# Substitutions in a nanobody designed against RimI

The target was the ribosomal protein S18 acetylase RimI from Bacillaceae: MSYIIKKMTQKHAIEILTWKYEKPYDFYNNVLSGDALLELQNGSYRTVHSPTRELIGFFCFGSSAQVHSKNHKEIYKDNCLDIGIGMKPERTGQGNGHLFFANILQCIEEEFPKSVIRLTVASFNKRAIHLYEKFNFVQVHEFSNSRATFITMIKKK

The starting nanobody was: QVQLQESGGGLVQTGGSLRLSCKASGRTSTIPNMAWSRQAPGKQREFVASIILNSGSEYYSGSVKGRFTVSRDNAKETVYLQMNDLKPEDSAVYYCAADKQFSIPGFSPEDDYWGRGTQVTVSS

In silico complex, binder last:
């Protein structure tokens, strides 16, 4: 049961930017804007679709997946491939996370087979942290910006 | 285009309470989030709490969770920080910040609006 991964389109970017999550995950809600549309279409984003072609999520890689802070350069100094993910709100909290993340990781590891994979997650998001731990991610750094406390996690082999 | 003014700081004894206010003015209708940070002498500025203005969702640093409460009054364009069970290590200049840009996973705005700060001193 493989998901279908495609390049980001403006239609899907608009849809993603209008997604609304339940508390406390509305931390991740976006506002539809020109800058947000340009960001999602910068070439580092991919959409994830079900076998029936329903948009079910997205991911990004590289600097787009990093979280800015005062110590940004120190936090991200090691040469890793940063990734970020987002699942459609209606699919969250229903046991879909493992298959969703497994398909994303398979795609990333096939395209970047020698990269060390890193992600950044808000520390309140215990659901996501537990998921990443099941895929052998371990915490490396903890830091804050003006909005929240975050951790970086690196995938062990 | 947005100005932030903190108030409510002062001197308080250990175990006491204070309520900080941050009034936003200017082009405030586009601000999605407001937050509190603090900086003690010789230390880096650190996150304290934040709130999403339209939903009221609250986020806290581990050091203040359970003791501090952030809230908002959108009609007055004001956010508050209720600080209970204060400790000497809570002594700092407290700054209000407003999120200038939207955030998505991996996209972090480089600029926020910042207030001038208000001093909180907790005596033993």

The site included target loops around Pro24, His68 and Arg147, a helix bearing Asp35 and Glu39, and strands carrying Tyr45, Phe58 and Ile85. The binder's CDR2 lay against target Asp26 and Phe27, its framework against target Ser144 to Ala148, and CDR3 reached the helix. Numbering is sequential along each chain, without an antibody scheme.

All structures were predicted, and every binding outcome was computed from their interfaces rather than measured. Each mutant was compared with the parent sequence, the best design up to that point.

## Glutamate in place of Asp99

Asp99, in CDR3, formed a salt bridge with target Arg147. With glutamate there, the mutant ranked far worse and could not be placed reliably. The charge was unchanged, so the extra length may have been the problem.

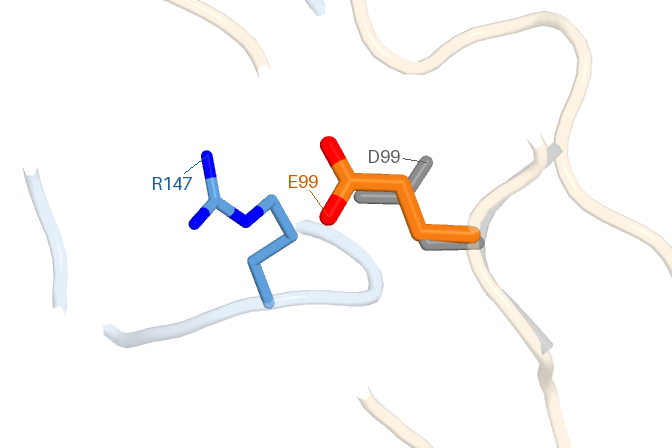
Glutamate in place of Asp99 beside target Arg147, with the old side chain gray, the new one orange and the target blue. Throughout, dashed lines are the polar contacts of just the one model drawn; the text goes by what most predictions agree on, which may be fewer bonds.

## Serine in place of Gly106

Gly106, in CDR3, shared a backbone hydrogen bond with target Ser64. Serine was predicted to diminish binding. It traded that bond for one to target Glu39, and binder Phe102 left target Ala36. The loop may need glycine's conformational freedom here.

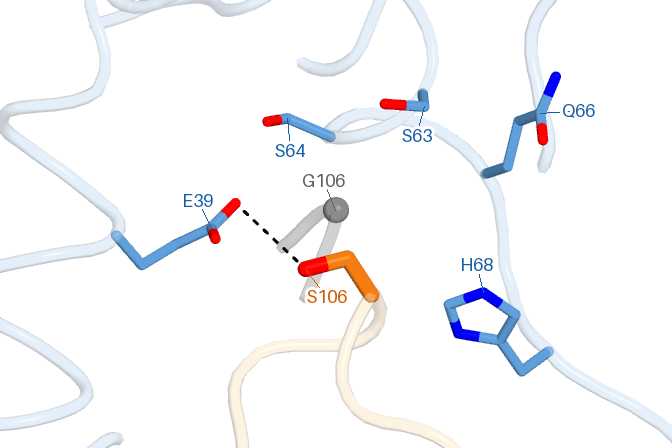
Serine in place of Gly106 near target Glu39 and Ser64, with the old binder overlaid on the new pose.

## Glutamate in place of Phe102

Phe102, in CDR3, rested against target Asp35 and Ala36. Glutamate left the ranking essentially unchanged and was not kept. It touched target Val31 instead, suggesting that the ring was dispensable.

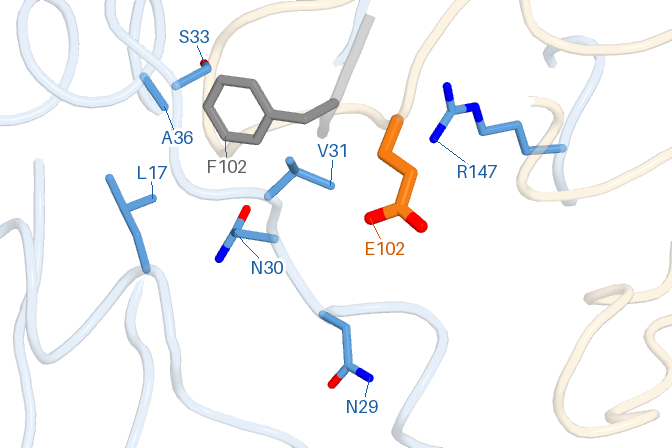
Glutamate in place of Phe102 near target Val31 and Ala36.

## Glycine in place of Ser103, phenylalanine in place of Pro105

In CDR3, Ser103 grazed target Asn29 and Asn30, and Pro105 grazed target Tyr28 and Ser64. The pair came out ahead in the prediction and entered the parent sequence. Gly103 made little contact, but Phe105 settled among target Tyr45, Phe58, Cys60, Ala65, Gly84 and Ile85. Filling this largely hydrophobic pocket plausibly helped, though neither substitution was tested alone.

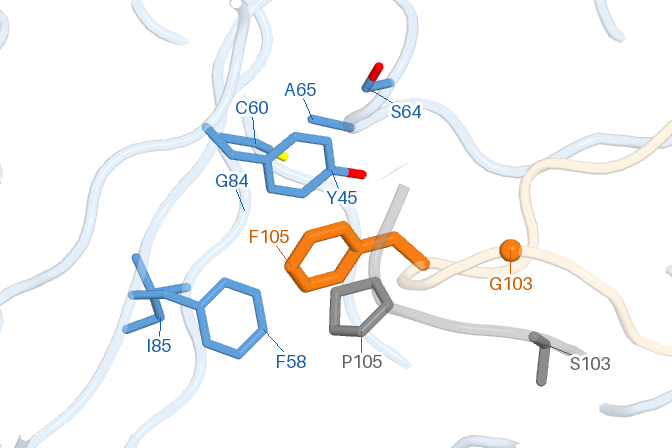
Phenylalanine in place of Pro105 and glycine in place of Ser103, with target Tyr45, Phe58, Cys60 and Ile85.

## Glutamate in place of Asp112

Asp112, in CDR3, hydrogen-bonded to target Ser146. Glutamate was predicted to boost binding and was kept. The same bond persisted, so the contacts did not explain the gain.

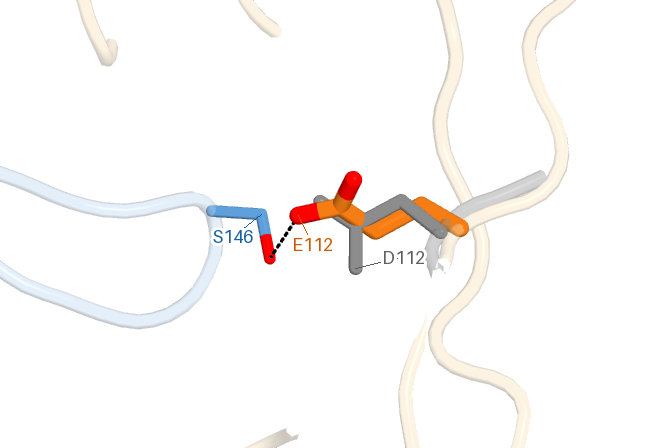
Glutamate in place of Asp112 beside target Ser146.

## Arginine in place of Ser57

Ser57, in CDR2, hydrogen-bonded to target Asp26. The predicted effect of arginine was strongly negative, and no dependable pose emerged. Despite its complementary charge, arginine was probably too long to replace a short hydroxyl contact.

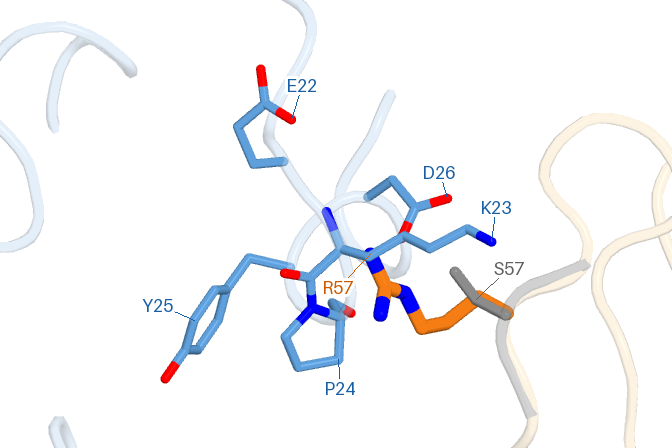
Arginine in place of Ser57, overlaid on the earlier pose near target Lys23 and Asp26.

## Threonine in place of Ile52

Ile52, in CDR2, lay against target Asp26. The threonine mutant ranked worse. Thr52 only brushed target Arg147, and CDR3 lost contacts with target Arg147 and Val67. A smaller, polar side chain may have supported the interface less well.

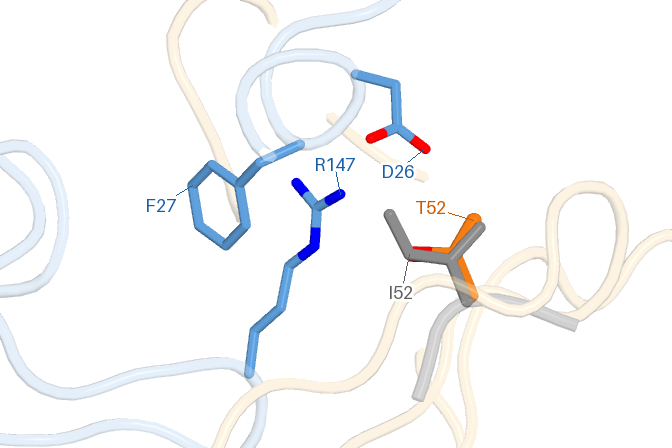
Threonine in place of Ile52 near target Asp26, Phe27 and Arg147.

## Phenylalanine in place of Ile52

Phenylalanine next took over from the isoleucine beside target Asp26, and came out far behind in the prediction. The ring reached target Phe27 and Arg147, but CDR3 lost contacts with target Tyr45, Gly84 and Arg147. Its bulk may have disturbed the loop's seating.

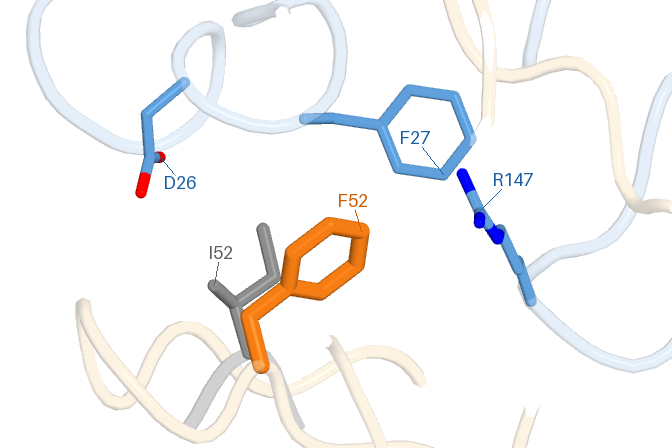
Phenylalanine in place of Ile52 near target Asp26, Phe27 and Arg147.

## Methionine in place of Ser50, lysine in place of Ser55

In CDR2, Ser50 hydrogen-bonded to the backbone of target Arg147, and Ser55 to target Lys23 and Asp26. Together these substitutions were predicted to diminish binding sharply. Met50 touched target Phe27, while Lys55 scarcely reached Asp26. Losing the serines' bonds was a likely cause, though the blame could not be divided.

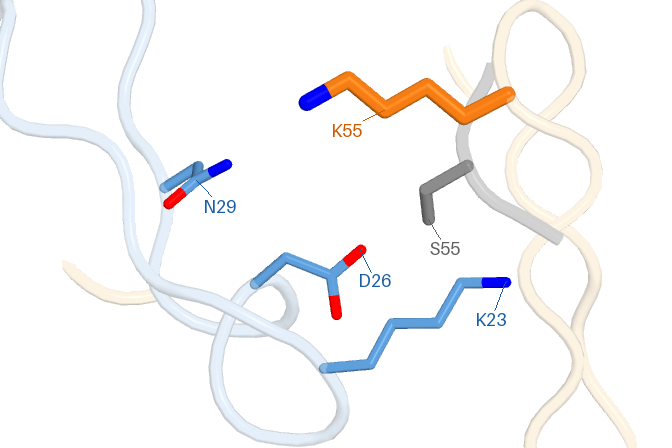
Lysine in place of Ser55 near target Lys23, Asp26 and Asn29.

## Phenylalanine in place of Ser55, serine in place of Gly103, tyrosine in place of Phe105

Ser55 bonded to target Lys23 and Asp26, Gly103 skimmed target Asn30, and Phe105 filled the pocket. This mutant ranked far worse, with no trustworthy pose. Removing the serine hydroxyl or burying a tyrosine hydroxyl could each have been costly, but neither was isolated.

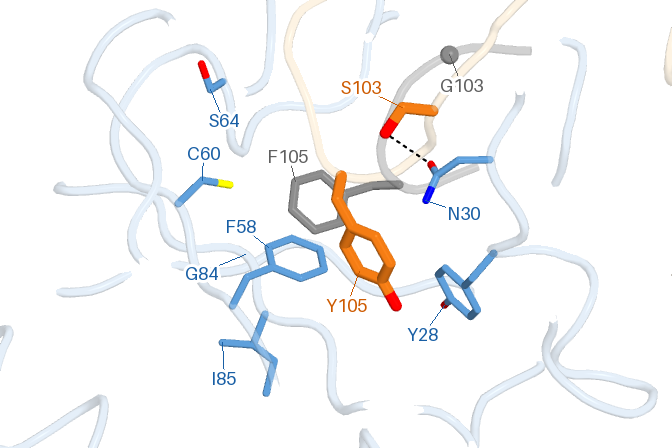
Tyrosine in place of Phe105 and serine in place of Gly103, with target Asn30, Phe58 and Ile85.

## Tyrosine in place of Ser55, leucine in place of Phe105

Here the serine at target Asp26 gave way to a ring, and the pocket phenylalanine to a smaller hydrophobe. The predicted effect was strongly negative. Tyr55 bonded to target Lys20 instead, while Leu105 kept target Phe58, Gly84 and Ile85 but missed Tyr45 and Cys60. Either loss may have mattered.

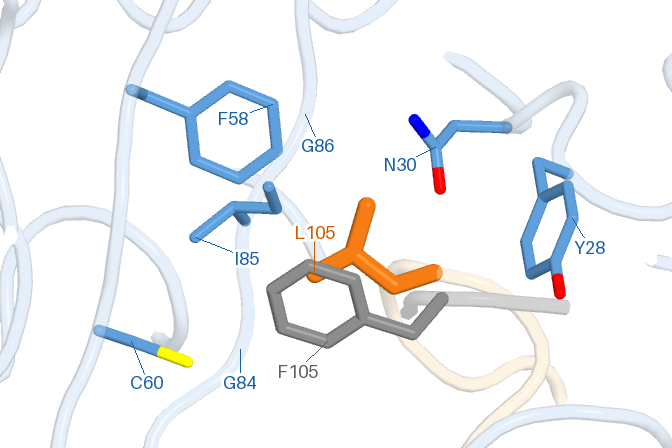
Leucine in place of Phe105 near target Phe58, Cys60 and Ile85.

## Isoleucine in place of Asn33, glycines in place of Phe102 and Phe107

Asn33, in CDR1, hardly touched target Arg147. In CDR3, Phe102 now leaned on that arginine, and Phe107 on target Val67, His68 and Asn145. The mutant ranked better and became the parent sequence. The pose shifted, Ile33 packed against Arg147, and binder Gly103 gained a backbone bond to target Asn29. Shedding both rings may have let CDR3 resettle, but no substitution could be credited individually.

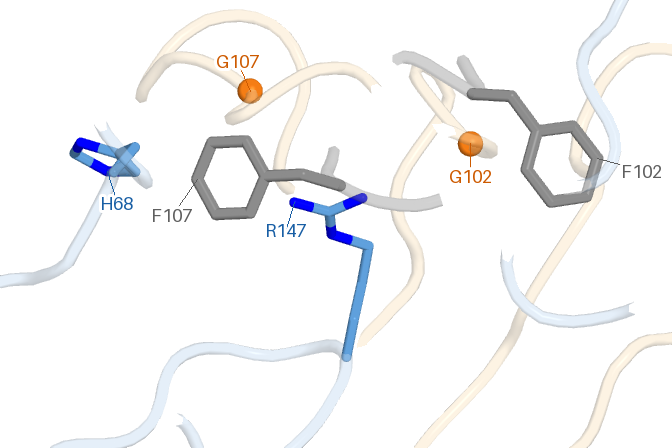
Glycines in place of Phe102 and Phe107 near target His68 and Arg147, with the old binder overlaid on the new pose.

## Arginine in place of Ser108

Ser108, in CDR3, made only slight contact with target His68. Arginine came out ahead in the prediction and was carried forward. It formed a salt bridge with target Asp35, and binder Gly102 and Ile104 engaged neighbouring Ala36. This grip on the helix apparently outweighed losing the salt bridge between binder Asp99 and target Arg147.

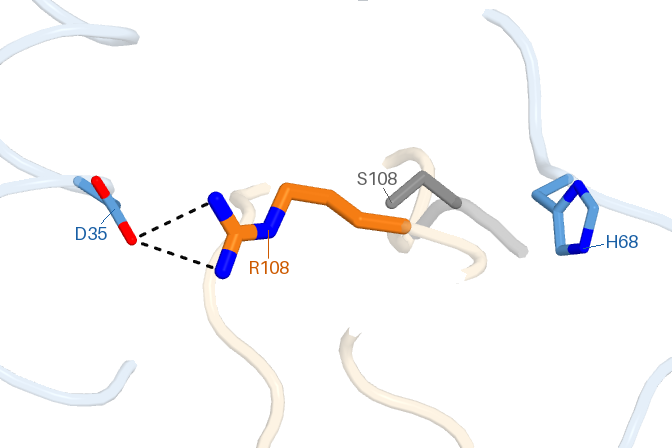
Arginine in place of Ser108 with target Asp35 and His68.

## Leucine in place of Gly106

Gly106 now shared a backbone hydrogen bond with target His68. With leucine, the predicted effect was negative. Leu106 contacted target Phe27, Arg147 and Phe150, but the framework lost bonds to target Asn71 and Ser144. As with serine, adding a side chain seemed to cost a useful backbone arrangement.

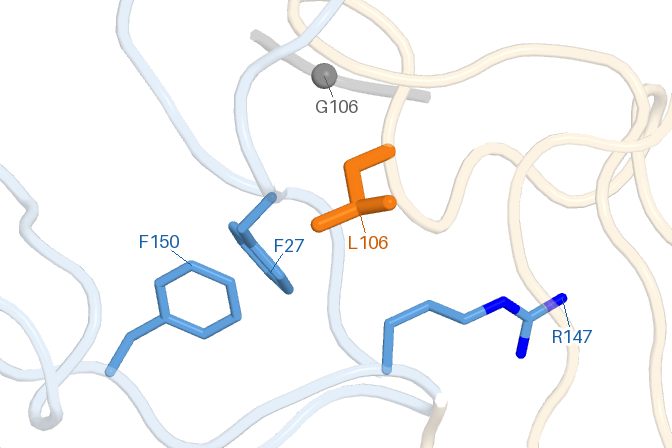
Leucine in place of Gly106 near target Phe27, Arg147 and Phe150, with the old binder overlaid on the new pose.

## Glutamine in place of Pro109

Pro109, in CDR3, sat against target His68. Glutamine ranked worse. It added a hydrogen bond to His68, but binder Phe47 lost its hold on target Ser144. Proline's rigidity may have been worth more than the new bond.

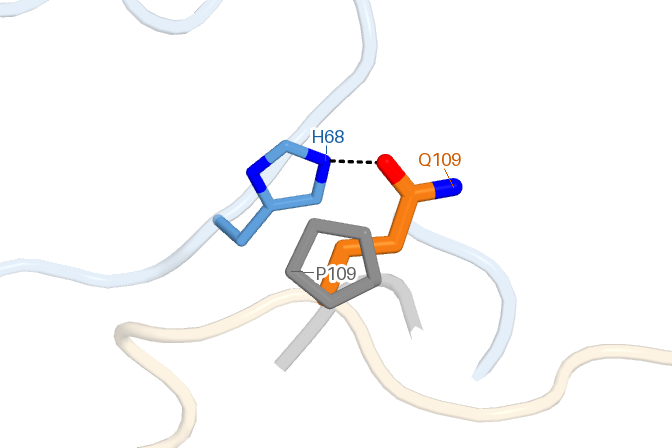
Glutamine in place of Pro109 beside target His68.

## Isoleucine in place of Gly56, leucine in place of Gly102

Gly56, in CDR2, had no consistent target contact, while Gly102 shared a backbone bond with target Ala36. The pair was predicted to diminish binding greatly. Ile56 merely brushed target Lys23, and Leu102 lost the bond. Since position 102 had accommodated large residues in an earlier pose, the cause may lie in the shifted pose or at position 56.

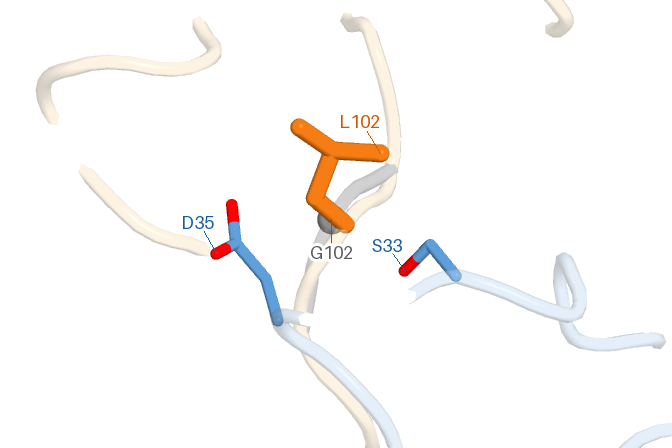
Leucine in place of Gly102 near target Ser33 and Asp35.

## The final design and what the target wants

The best design was the mutant that introduced Arg108. It also carried Ile33, Gly102, Gly103, Phe105, Gly107 and Glu112, and ranked far better than the start, with a confidently predicted interface.

Its sequence was: QVQLQESGGGLVQTGGSLRLSCKASGRTSTIPIMAWSRQAPGKQREFVASIILNSGSEYYSGSVKGRFTVSRDNAKETVYLQMNDLKPEDSAVYYCAADKQGGIFGGRPEDEYWGRGTQVTVSS

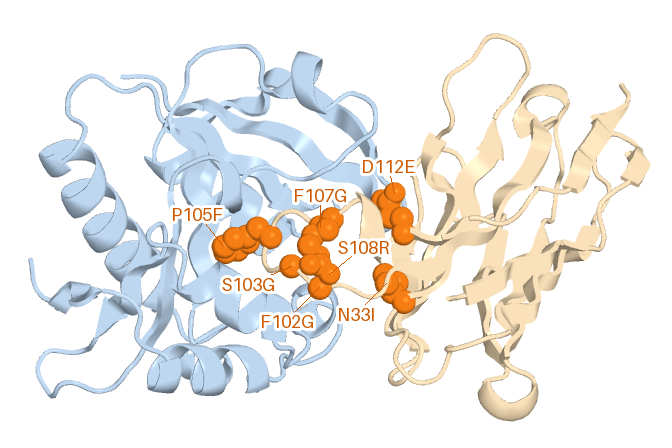
The final complex, with the target pale blue, the binder pale orange and side chains that differ from the start as orange spheres.

The predictions favored a CDR3 with phenylalanine at 105 in the target's Tyr45, Phe58 and Ile85 pocket, hydrophobic Ile104 alongside, and arginine at 108 facing target Asp35. Glycine at 106, proline at 109, aspartate at 99 and glutamate at 112 each beat the alternatives tried. The other CDR3 glycines and Ile33 were supported only in combination.

In CDR2, they favored isoleucine at 52 and small hydroxyl side chains at 50, 55 and 57, bonding to target Asp26 and the Arg147 backbone. Binder Tyr59 against target Phe27, and Phe47 and Trp114 against the target's Ser146 loop, also carried the modelled interface but were never varied. The predictions argued against bulkier CDR2 residues, even oppositely charged ones near target Asp26, and against gaining a local contact at the expense of backbone bonds.